The target is a GAD-like domain-containing protein from Deinococcus.

Target sequence: MSRLDEAIEMFREDFKPAKPFKSISEQGLNCLPEEWQAFFREVGIASRKDGFIWTVDPSDYTWLLELFDLDMTPVARNSFADFYMIDKTGTLYSFLPQYRQMDRASSNAILSIAALGTKSTTDDPETLKRHKIEMKAGHRTAYDTCYCLRPIIPLGGSEEESELYVGDVKAYLELIAQATS

Starting nanobody, numbered sequentially along its chain: QVQLVESGGGVVQPGRSLRLSCAASGSTSSIKVMGWYRQAPGKQRELVASIIVSSPITNYADSVKGRFTISRDNSKNTMYLQMNSLKPEDTAVYYCYAFVAGPIKPGVPYNEKYWGQGTQVTVSS

Computed backbone of the complex, before any changes:
Amino acid sequence: MSRLDEAIEMFREDFKPAKPFKSISEQGLNCLPEEWQAFFREVGIASRKDGFIWTVDPSDYTWLLELFDLDMTPVARNSFADFYMIDKTGTLYSFLPQYRQMDRASSNAILSIAALGTKSTTDDPETLKRHKIEMKAGHRTAYDTCYCLRPIIPLGGSEEESELYVGDVKAYLELIAQATS
Amino acid sequence: QVQLVESGGGVVQPGRSLRLSCAASGSTSSIKVMGWYRQAPGKQRELVASIIVSSPITNYADSVKGRFTISRDNSKNTMYLQMNSLKPEDTAVYYCYAFVAGPIKPGVPYNEKYWGQGTQVTVSS
């Protein structure tokens, strides 16, 4: 088993969707280095923990790059619209639009695929706790929706005090980008 | 770093007006949003009004719409809150707020929220 195959298997062991939501588009594959193409051919577009983490088709998110002037490719997001992005080498970064914060999460494409499959990378305890609270309240999100803060963090809101609502992820991030550009 | 200094608080009778000021100093060119929050005793801090620096787009809490007006003087890096028709429920400590944003770069702390010390507004007869 190659190191790439082991990294993909690590992701599958933790991510375990019943079946993928959809296959990645050809346009999305063309945005990715070869290791990540292999990943998406195997995993597809899917979620875990009732939409807490989604793998995403990069072609569905070209607007994100324009809104924030990014030269990275989105490969995953959480239900609060925090993103996992890759650079041209396939190295994983986290991007938190509410804070305009970008941090390196791993060191190369293979390690980044493995890292995306680990809870220490994706499952911030406070964020997961808030997701579970919303799920218990019956508030569900899907591929193109997220838990949105009102007011948003740039306008003085906070994760502790702002109201949450389910909204369109693109519209939400347009508001954040407008307030911070 | 950004420093925010509020002024203009005080004690007034219901129906009267106050004008709060917030002077920003330091690295002010990166400020993207300014605003006012308030906190009454035993309550959580709540948004009163905010303004986007690059555009005069404003946001108001429902409880103050039509009575309060937020504005900015670009030449002095000063934000104002004109508070008309004051009510006892407006009694609170009012905090100036600024959101600072820079280029999105990995590993660099670049987005910060700044709060003033607060100024007391008391509306009572």
């Amino acid at each position: 088993m190659s190191r790439l195959d082991e990294a993909i298997e690590m992701f599958r062991e933790d991510f375990k969707p019943a079946k993928p939501f959809k296959s990645i588009s050809e346009q999305g594959l063309n945005c990715l280095p070869e290791e990540w193409q292999a990943f998406f051919r195997e995993v597809g577009i899917a979620s875990r923990k009732d939409g807490f983490i989604w793998t995403v088709d990069p072609s569905d998110y070209t607007w994100l790059l324009e809104l924030f002037d990014l030269d990275m490719t989105p490969v995953a997001r959480n239900s609060f619209a925090d993103f996992y992005m890759i650079d041209k080498t396939g190295t994983l970064y986290s991007f938190l639009p509410q804070y305009r914060q970008m941090d390196r999460a791993s060191s190369n494409a293979i390690l980044s695929i493995a890292a995306l499959g680990t809870k220490s990378t994706t499952d911030d305890p406070e964020t997961l706790k808030r997701h579970k609270i919303e799920m218990k309240a019956g508030h569900r999100t899907a591929y193109d929706t997220c838990y949105c803060l009102r007011p948003i963090i740039p306008l003085g809101g906070s994760e502790e005090e702002s109201e949450l609502y389910v909204g369109d992820v693109k519209a939400y991030l347009e508001l954040i980008a407008q307030a911070t550009s | 770093q950004v420093q925010l200094v509020e002024s203009g608080g005080g004690v007034v009778q219901p129906g009267r007006s106050l004008r709060l000021s917030c002077a920003a100093s330091g690295s002010t060119s990166s400020i993207k949003v300014m605003g006012w929050y308030r906190q009454a005793p035993g309550k959580q801090r709540e948004l009163v009004a905010s303004i986007i620096v690059s555009s005069p787009i404003t946001n108001y809490a429902d409880s103050v719409k039509g009575r309060f007006t937020i504005s900015r003087d670009n030449s002095k890096n000063t934000m104002y809150l004109q508070m008309n028709s004051l009510k006892p429920e407006d009694t609170a400590v009012y905090y100036c707020y600024a959101f600072v944003a820079g280029p999105i770069k990995p590993g660099v702390p670049y987005n910060e929220k700044y709060w003033g010390q607060g100024t007391q507004v008391t509306v009572s007869s």

Every statement about binding here is inferred from computed structures, and nothing has been measured.

Trial 1. In the binder's CDR3 loop, Asn111 lies against target Tyr99 and Arg100 and hydrogen-bonds to their backbone. What does the mutation N111S do?

Prediction: The design is expected to be a stronger binder, and N111S is carried forward. Ser111 keeps only the hydrogen bond to target Tyr99. Since contacts are lost, the gain may reflect an easier fit for a small residue so near the target's backbone.

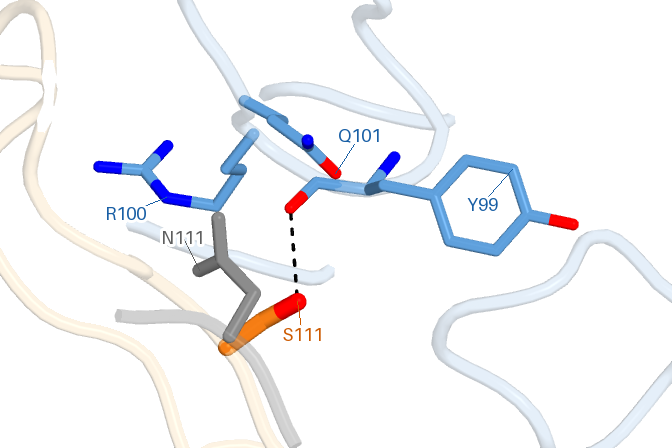
N111S beside target Tyr99, Arg100 and Gln101, with the old side chain gray, the new one orange and target residues blue. Here and below, any dashes link polar atoms that lie close in one sampled model; the text follows the consensus of the predictions, so the two can differ.

Trial 2. Binder Lys32 in CDR1 rests on target Thr180, while Asn59 in CDR2 grazes target Pro151. How does K32G/N59R compare with the best design so far?

Prediction: A far weaker binder is expected, and both mutations are dropped. The nanobody cannot be placed reliably on the target, so there are no new contacts to interpret and no way to divide the blame.

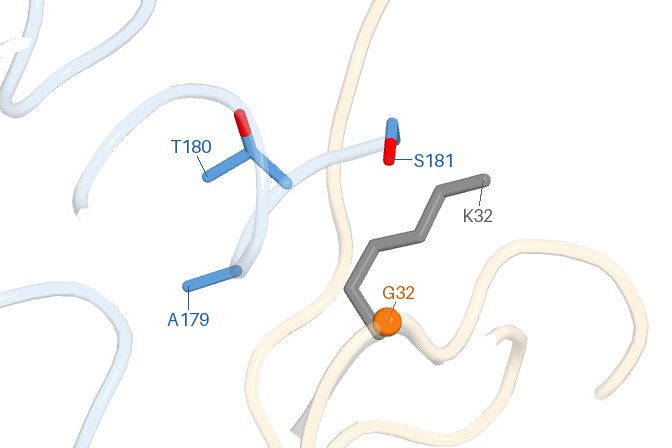
K32G with target Ala179, Thr180 and Ser181.

Trial 3. Back in CDR3, Tyr110 leans on target Gln101, and Ser111 hydrogen-bonds to the backbone of target Tyr99. What if Y110G/S111G removes both side chains?

Prediction: This is expected to be a far stronger binder, and it becomes the best design so far. Gly110 only brushes target Tyr99, Arg100 and Gln101, while Gly111 bonds backbone to backbone with that tyrosine. Binder Lys113 also gains contact with target Ile153. Glycine's small size and flexibility may let the main chain settle against the target, though neither mutation can be credited alone.

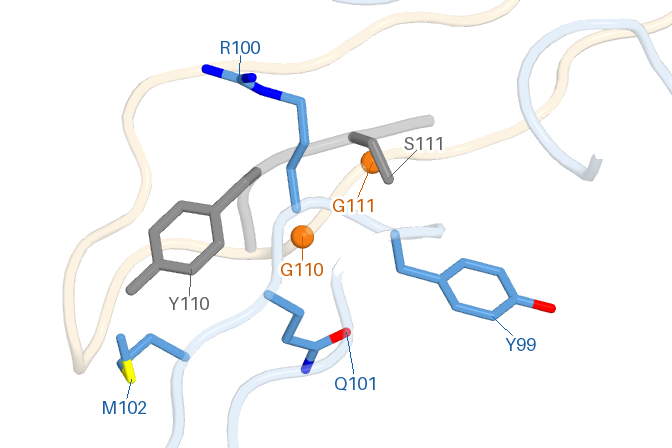
Y110G/S111G with target Tyr99, Arg100, Gln101 and Met102.

Trial 4. Ile104 of CDR3 sits among target Phe68, Leu70, Phe95, Arg100 and Met102. What follows when I104E puts a negative charge beside that arginine?

Prediction: The mutant is expected to bind far more weakly, so isoleucine stays. Glu104 forms a salt bridge and a backbone hydrogen bond with target Arg100 but leaves the rest of the patch. The charge pair apparently cannot repay the loss of hydrophobic packing.

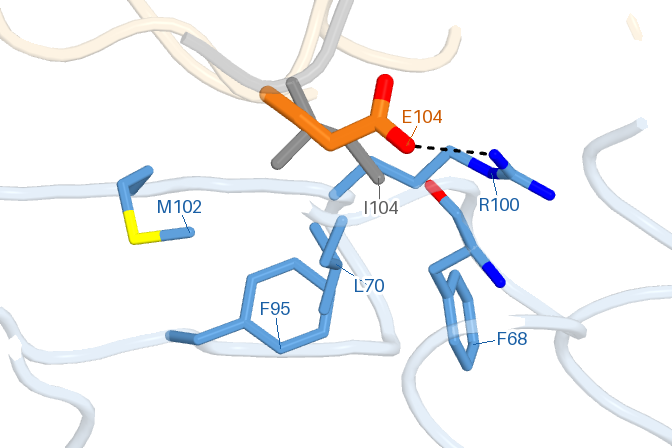
I104E with target Phe68, Leu70, Phe95, Arg100 and Met102.

Trial 5. Gly107, further along CDR3, makes only glancing contact with target Met102. What comes of adding a large aromatic side chain through G107W?

Prediction: Binding is expected to be about the same, and the mutation is not kept. Trp107 finds no lasting partner on the target, which probably explains why its bulk adds nothing.

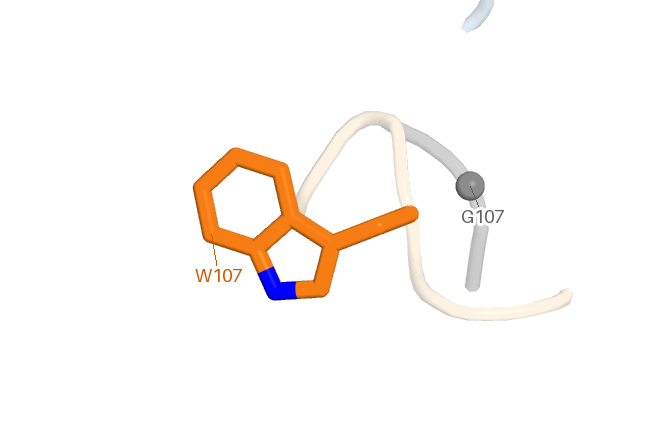
G107W, with no target residue near enough to be drawn.

Trial 6. At the base of CDR3, Tyr97 lies along target Pro154, Leu155 and Gly156 and hydrogen-bonds to the backbone of Ile153, Pro154 and Gly156. How does Y97P fare?

Prediction: It is expected to be a weaker binder and is set aside. Pro97 has no stable contact with the target, the nanobody shifts, and binder Val33 loses target Pro154 and Leu155. Proline probably lacks the reach to hold this target loop, and it may also strain the binder's backbone.

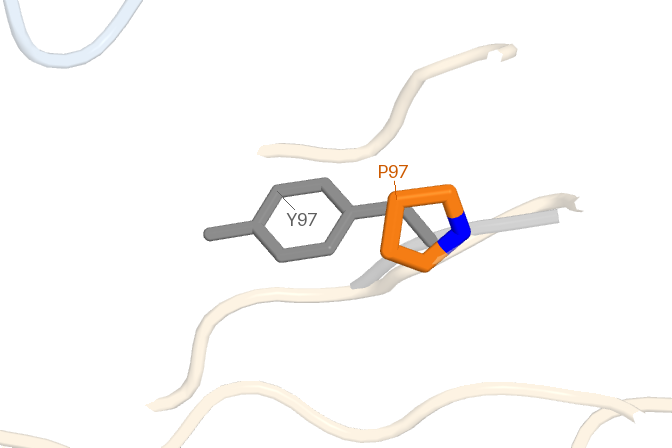
Y97P, with the old binder laid onto the new pose and no target residue close enough to draw.

Trial 7. In CDR3, Phe99 touches target Pro154 and Thr180, while Gly110 skims target Tyr99, Arg100 and Gln101. What is the effect of F99I/G110R?

Prediction: A far weaker binder is expected, and the pair is discarded. Arg110 packs against target Tyr99 and Gln101 and hydrogen-bonds to the latter, but Ile99 retains only target Pro154. The binder's framework Tyr37 also loses its bond to target Leu155. Losing the ring, crowding position 110, or both could be responsible.

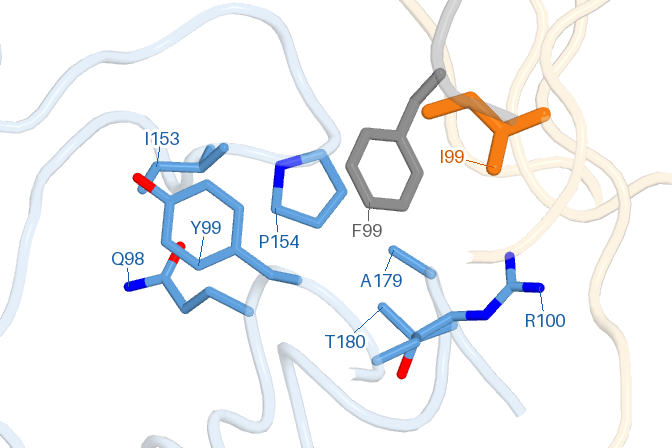
F99I with target Gln98, Tyr99, Arg100, Ile153, Pro154, Ala179 and Thr180.

Trial 8. Binder Ile104 covers the hydrophobic patch that includes target Phe68, and Gly110 lightly meets target Tyr99 through Gln101. Where does I104L/G110M leave the design?

Prediction: It is expected to bind more weakly, so neither mutation is kept. Leu104 holds most of the patch but misses target Phe68, and Met110 lies on target Tyr99 and Arg100. The nanobody shifts, and its Val33 parts from target Pro154 and Leu155. New packing on one side may come at the expense of the other.

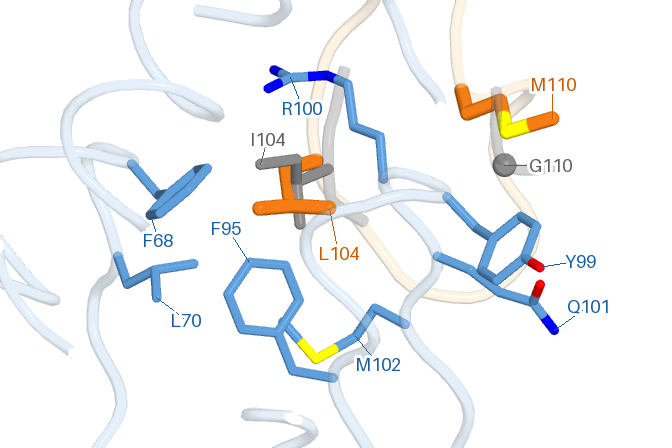
I104L/G110M with target Phe68, Leu70, Phe95, Tyr99, Arg100, Gln101 and Met102.

Trial 9. Binder Phe99 contacts target Pro154 and Thr180, and nearby in CDR3, Gly102 just reaches target Arg100. What happens with F99Y/G102K?

Prediction: The expected result is a weaker binder, and the best design so far stands. The binder's new Tyr99 touches target Arg100 and Thr180 but not Pro154, while the backbone of Lys102 bonds to target Arg100. Binder Tyr37 loses hydrogen bonds to target Leu155 and Gly157. A looser hold on that loop is a plausible cause, though either mutation could produce it.

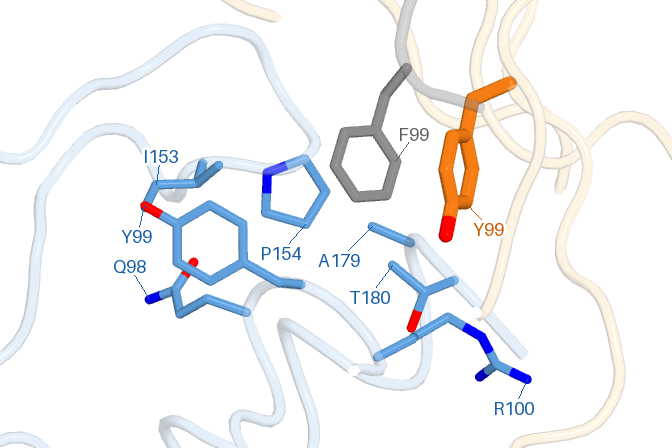
F99Y with target Gln98, Tyr99, Arg100, Ile153, Pro154, Ala179 and Thr180.

Trial 10. Ser50 in CDR2 scarcely meets target Leu155, and Ala101 in CDR3 has similarly faint contact with target Arg100. What should we expect from S50M/A101G?

Prediction: This design is expected to be a weaker binder and is not carried forward. Met50 now packs against target Leu155, and Gly101 still only grazes target Arg100. However, binder Tyr37 loses its bonds to the backbone of target Gly156 and Gly157. Methionine might nudge that loop away, or glycine might loosen CDR3.

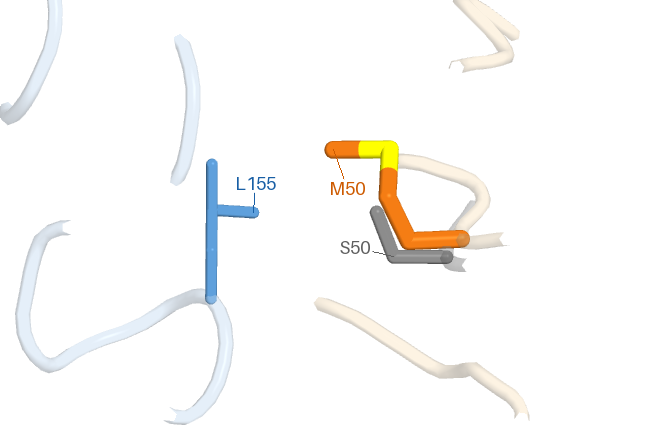
S50M beside target Leu155.

Trial 11. Pro56 in CDR2 has no regular target contact, whereas binder Tyr97 both packs against the target's Ile153 to Gly156 stretch and hydrogen-bonds to its backbone. What does P56G/Y97F bring?

Prediction: A stronger binder is expected, and both mutations join the best design so far. Phe97 gives up the hydrogen bonds but stays on target Leu155 and Gly156, while Gly56 still has no steady partner. Binder Lys113 and Trp115 gain contact with target Gly156, and binder Ser54 gains a hydrogen bond to target Ser181. The ring seems to matter more than its hydroxyl, although a more flexible CDR2 could also account for the gain.

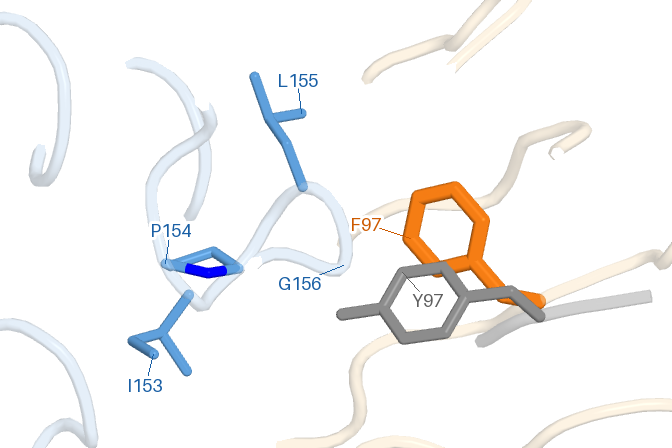
Y97F with target Ile153, Pro154, Leu155 and Gly156.

Trial 12. Binder Ala101 now rests on target Arg100, and Gly111 shares a backbone hydrogen bond with target Tyr99. How does the design respond when A101S/G111T adds a hydroxyl at each site?

Prediction: It is expected to become a weaker binder, so the pair is dropped. Ser101 keeps target Arg100 and adds a bond to the backbone of target Thr180. Thr111 touches target Arg100 but loses the bond to target Tyr99. That fits a preference for very small residues at binder position 111, without ruling out a cost from Ser101.

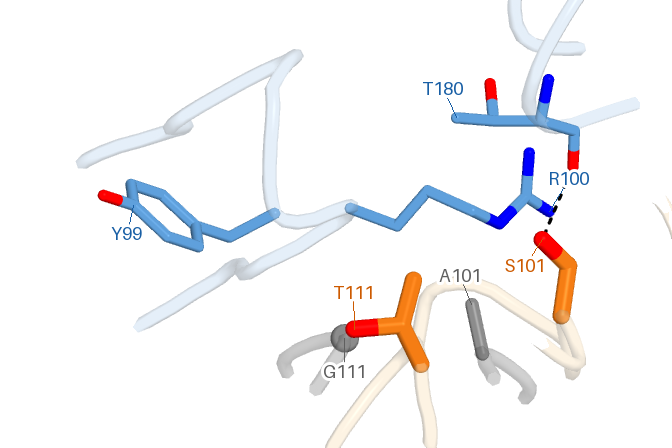
A101S/G111T with target Tyr99, Arg100 and Thr180.

Trial 13. Ser54 in CDR2 hydrogen-bonds to the backbone and side chain of target Ser181, and binder Phe97 lies on target Leu155 and Gly156. What if S54Y/F97Y makes both tyrosine?

Prediction: Weaker binding is expected, and neither mutation stays. Tyr97 recovers its hydrogen bonds to the target loop, but binder Lys113 and Trp115 lose target Gly156, and Tyr54 merely brushes target Ser181. The restored bonds apparently do not make up for these losses, though the two mutations cannot be separated.

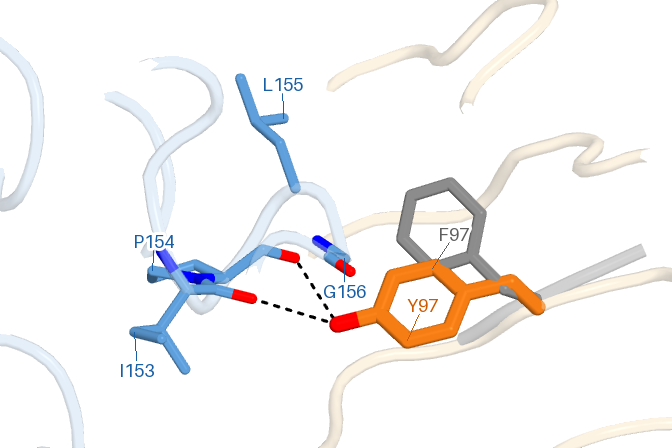
F97Y with target Ile153, Pro154, Leu155 and Gly156.

Trial 14. With binder Phe97 against target Leu155 and Gly156, and binder Gly102 at the edge of target Arg100, how does F97I/G102S turn out?

Prediction: It is expected to be a far weaker binder and is discarded. The backbone of Ser102 bonds to target Arg100, but Ile97 makes no consistent contact. The nanobody moves, and its Tyr37 loses hydrogen bonds to target Leu155 and Gly156. The missing ring is a likely cause, though this pair alone cannot show it.

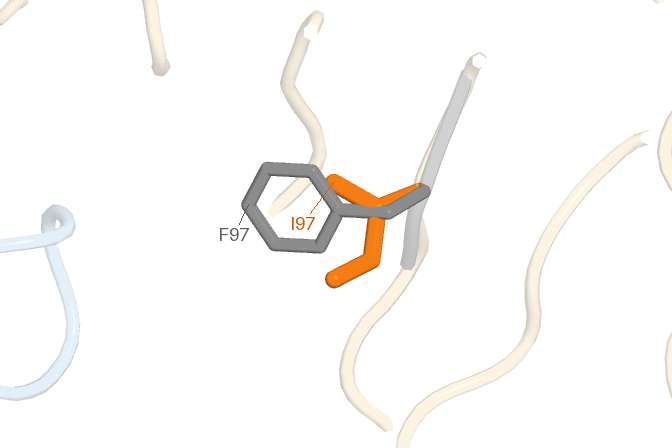
F97I, with the old binder overlaid on the new pose and no target residue near enough to draw.

Trial 15. Binder Ile104 still contacts target Phe68, Leu70, Phe95, Arg100 and Met102. What does shortening it by one carbon, in I104V, do?

Prediction: The design is expected to bind about equally well, and isoleucine is retained. Val104 no longer reaches target Phe68 but keeps the others, which suggests that this contact is dispensable while the rest of the patch stays covered.

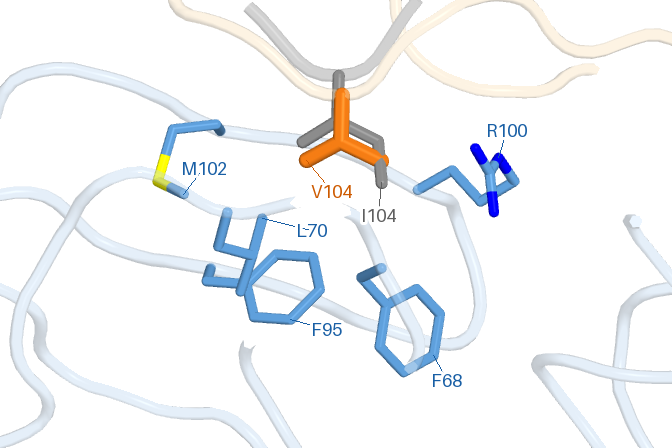
I104V with target Phe68, Leu70, Phe95, Arg100 and Met102.

Trial 16. Binder Phe97 meets target Leu155 and Gly156, while Ile104 occupies the patch around target Phe95. What results when F97I/I104T alters both sites?

Prediction: A weaker binder is expected, leaving the best design so far unchanged. Ile97 hardly reaches target Leu155 and Gly156, and binder Trp115 loses that glycine. Thr104 touches the same residues as valine did, although it is more polar. Poorer packing on the target loop may explain the decline, but threonine's share is unknown.

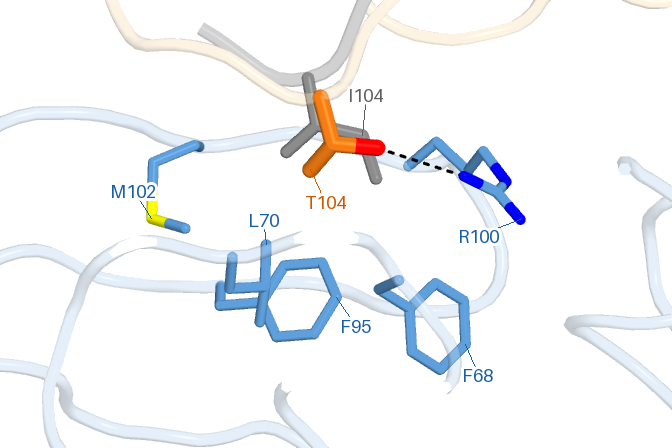
I104T with target Phe68, Leu70, Phe95, Arg100 and Met102.

Trial 17. What does F97I do by itself, replacing the binder ring that lies on target Leu155 and Gly156?

Prediction: The mutant is expected to be a far weaker binder, so phenylalanine stays. Ile97 only skims those residues, binder Tyr37 loses its bond to target Gly157, and binder Ser54 loses its bonds to target Ser181. A short, branched side chain probably cannot replace a flat ring against this loop. This mutation could suffice to explain trial 14, but the contacts do not explain why the loss is milder alongside I104T.

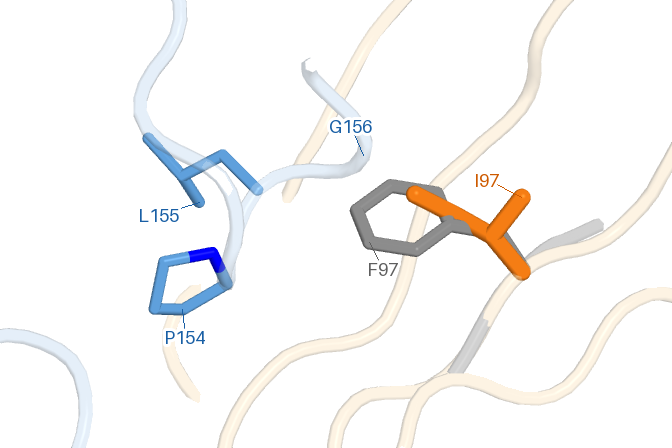
F97I with target Pro154, Leu155 and Gly156.

The best design overall comes from trial 11 and carries P56G/Y97F/Y110G/N111G relative to the start. It is expected to be a far stronger binder than the starting nanobody, and its interface is predicted with confidence.

Final sequence: QVQLVESGGGVVQPGRSLRLSCAASGSTSSIKVMGWYRQAPGKQRELVASIIVSSGITNYADSVKGRFTISRDNSKNTMYLQMNSLKPEDTAVYYCFAFVAGPIKPGVPGGEKYWGQGTQVTVSS

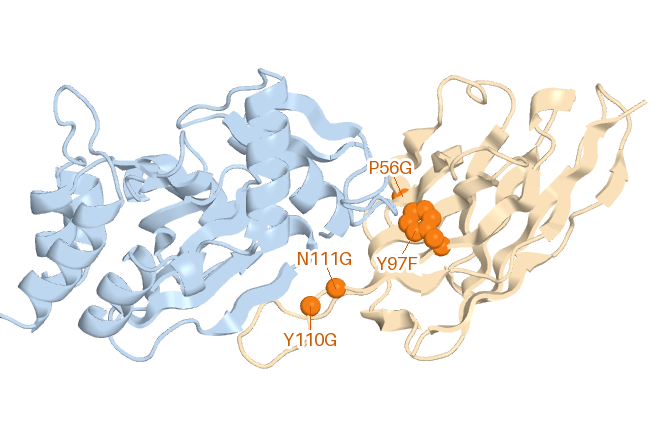
The whole final complex, with the target pale blue, the binder pale orange and the side chains that differ from the start as orange spheres.

What, then, does this target want from a binder? Along its loop from Ile153 to Gly157, the predictions favor an aromatic ring at binder position 97 over proline or isoleucine, with phenylalanine in the best design. Binder Val33, Lys113 and Trp115 pack against the same loop, and Tyr37 hydrogen-bonds to its backbone. Toward the target's C-terminus, they favor keeping binder Phe99 and Lys32 on target Thr180 and binder Ser54 bonded to target Ser181, though these positions change only in paired mutations.

On the patch formed by target Leu70, Phe95, Arg100 and Met102, the predictions favor isoleucine or valine at binder position 104 and strongly disfavor glutamate, despite its salt bridge. Beside target Tyr99, they favor glycines at binder positions 110 and 111, where the main chain supplies the hydrogen bond. They argue against adding bulk or polar groups for one local contact at the expense of others, especially the bonds from binder Tyr37 to the target loop, which many of the designs predicted to be weaker partly lose.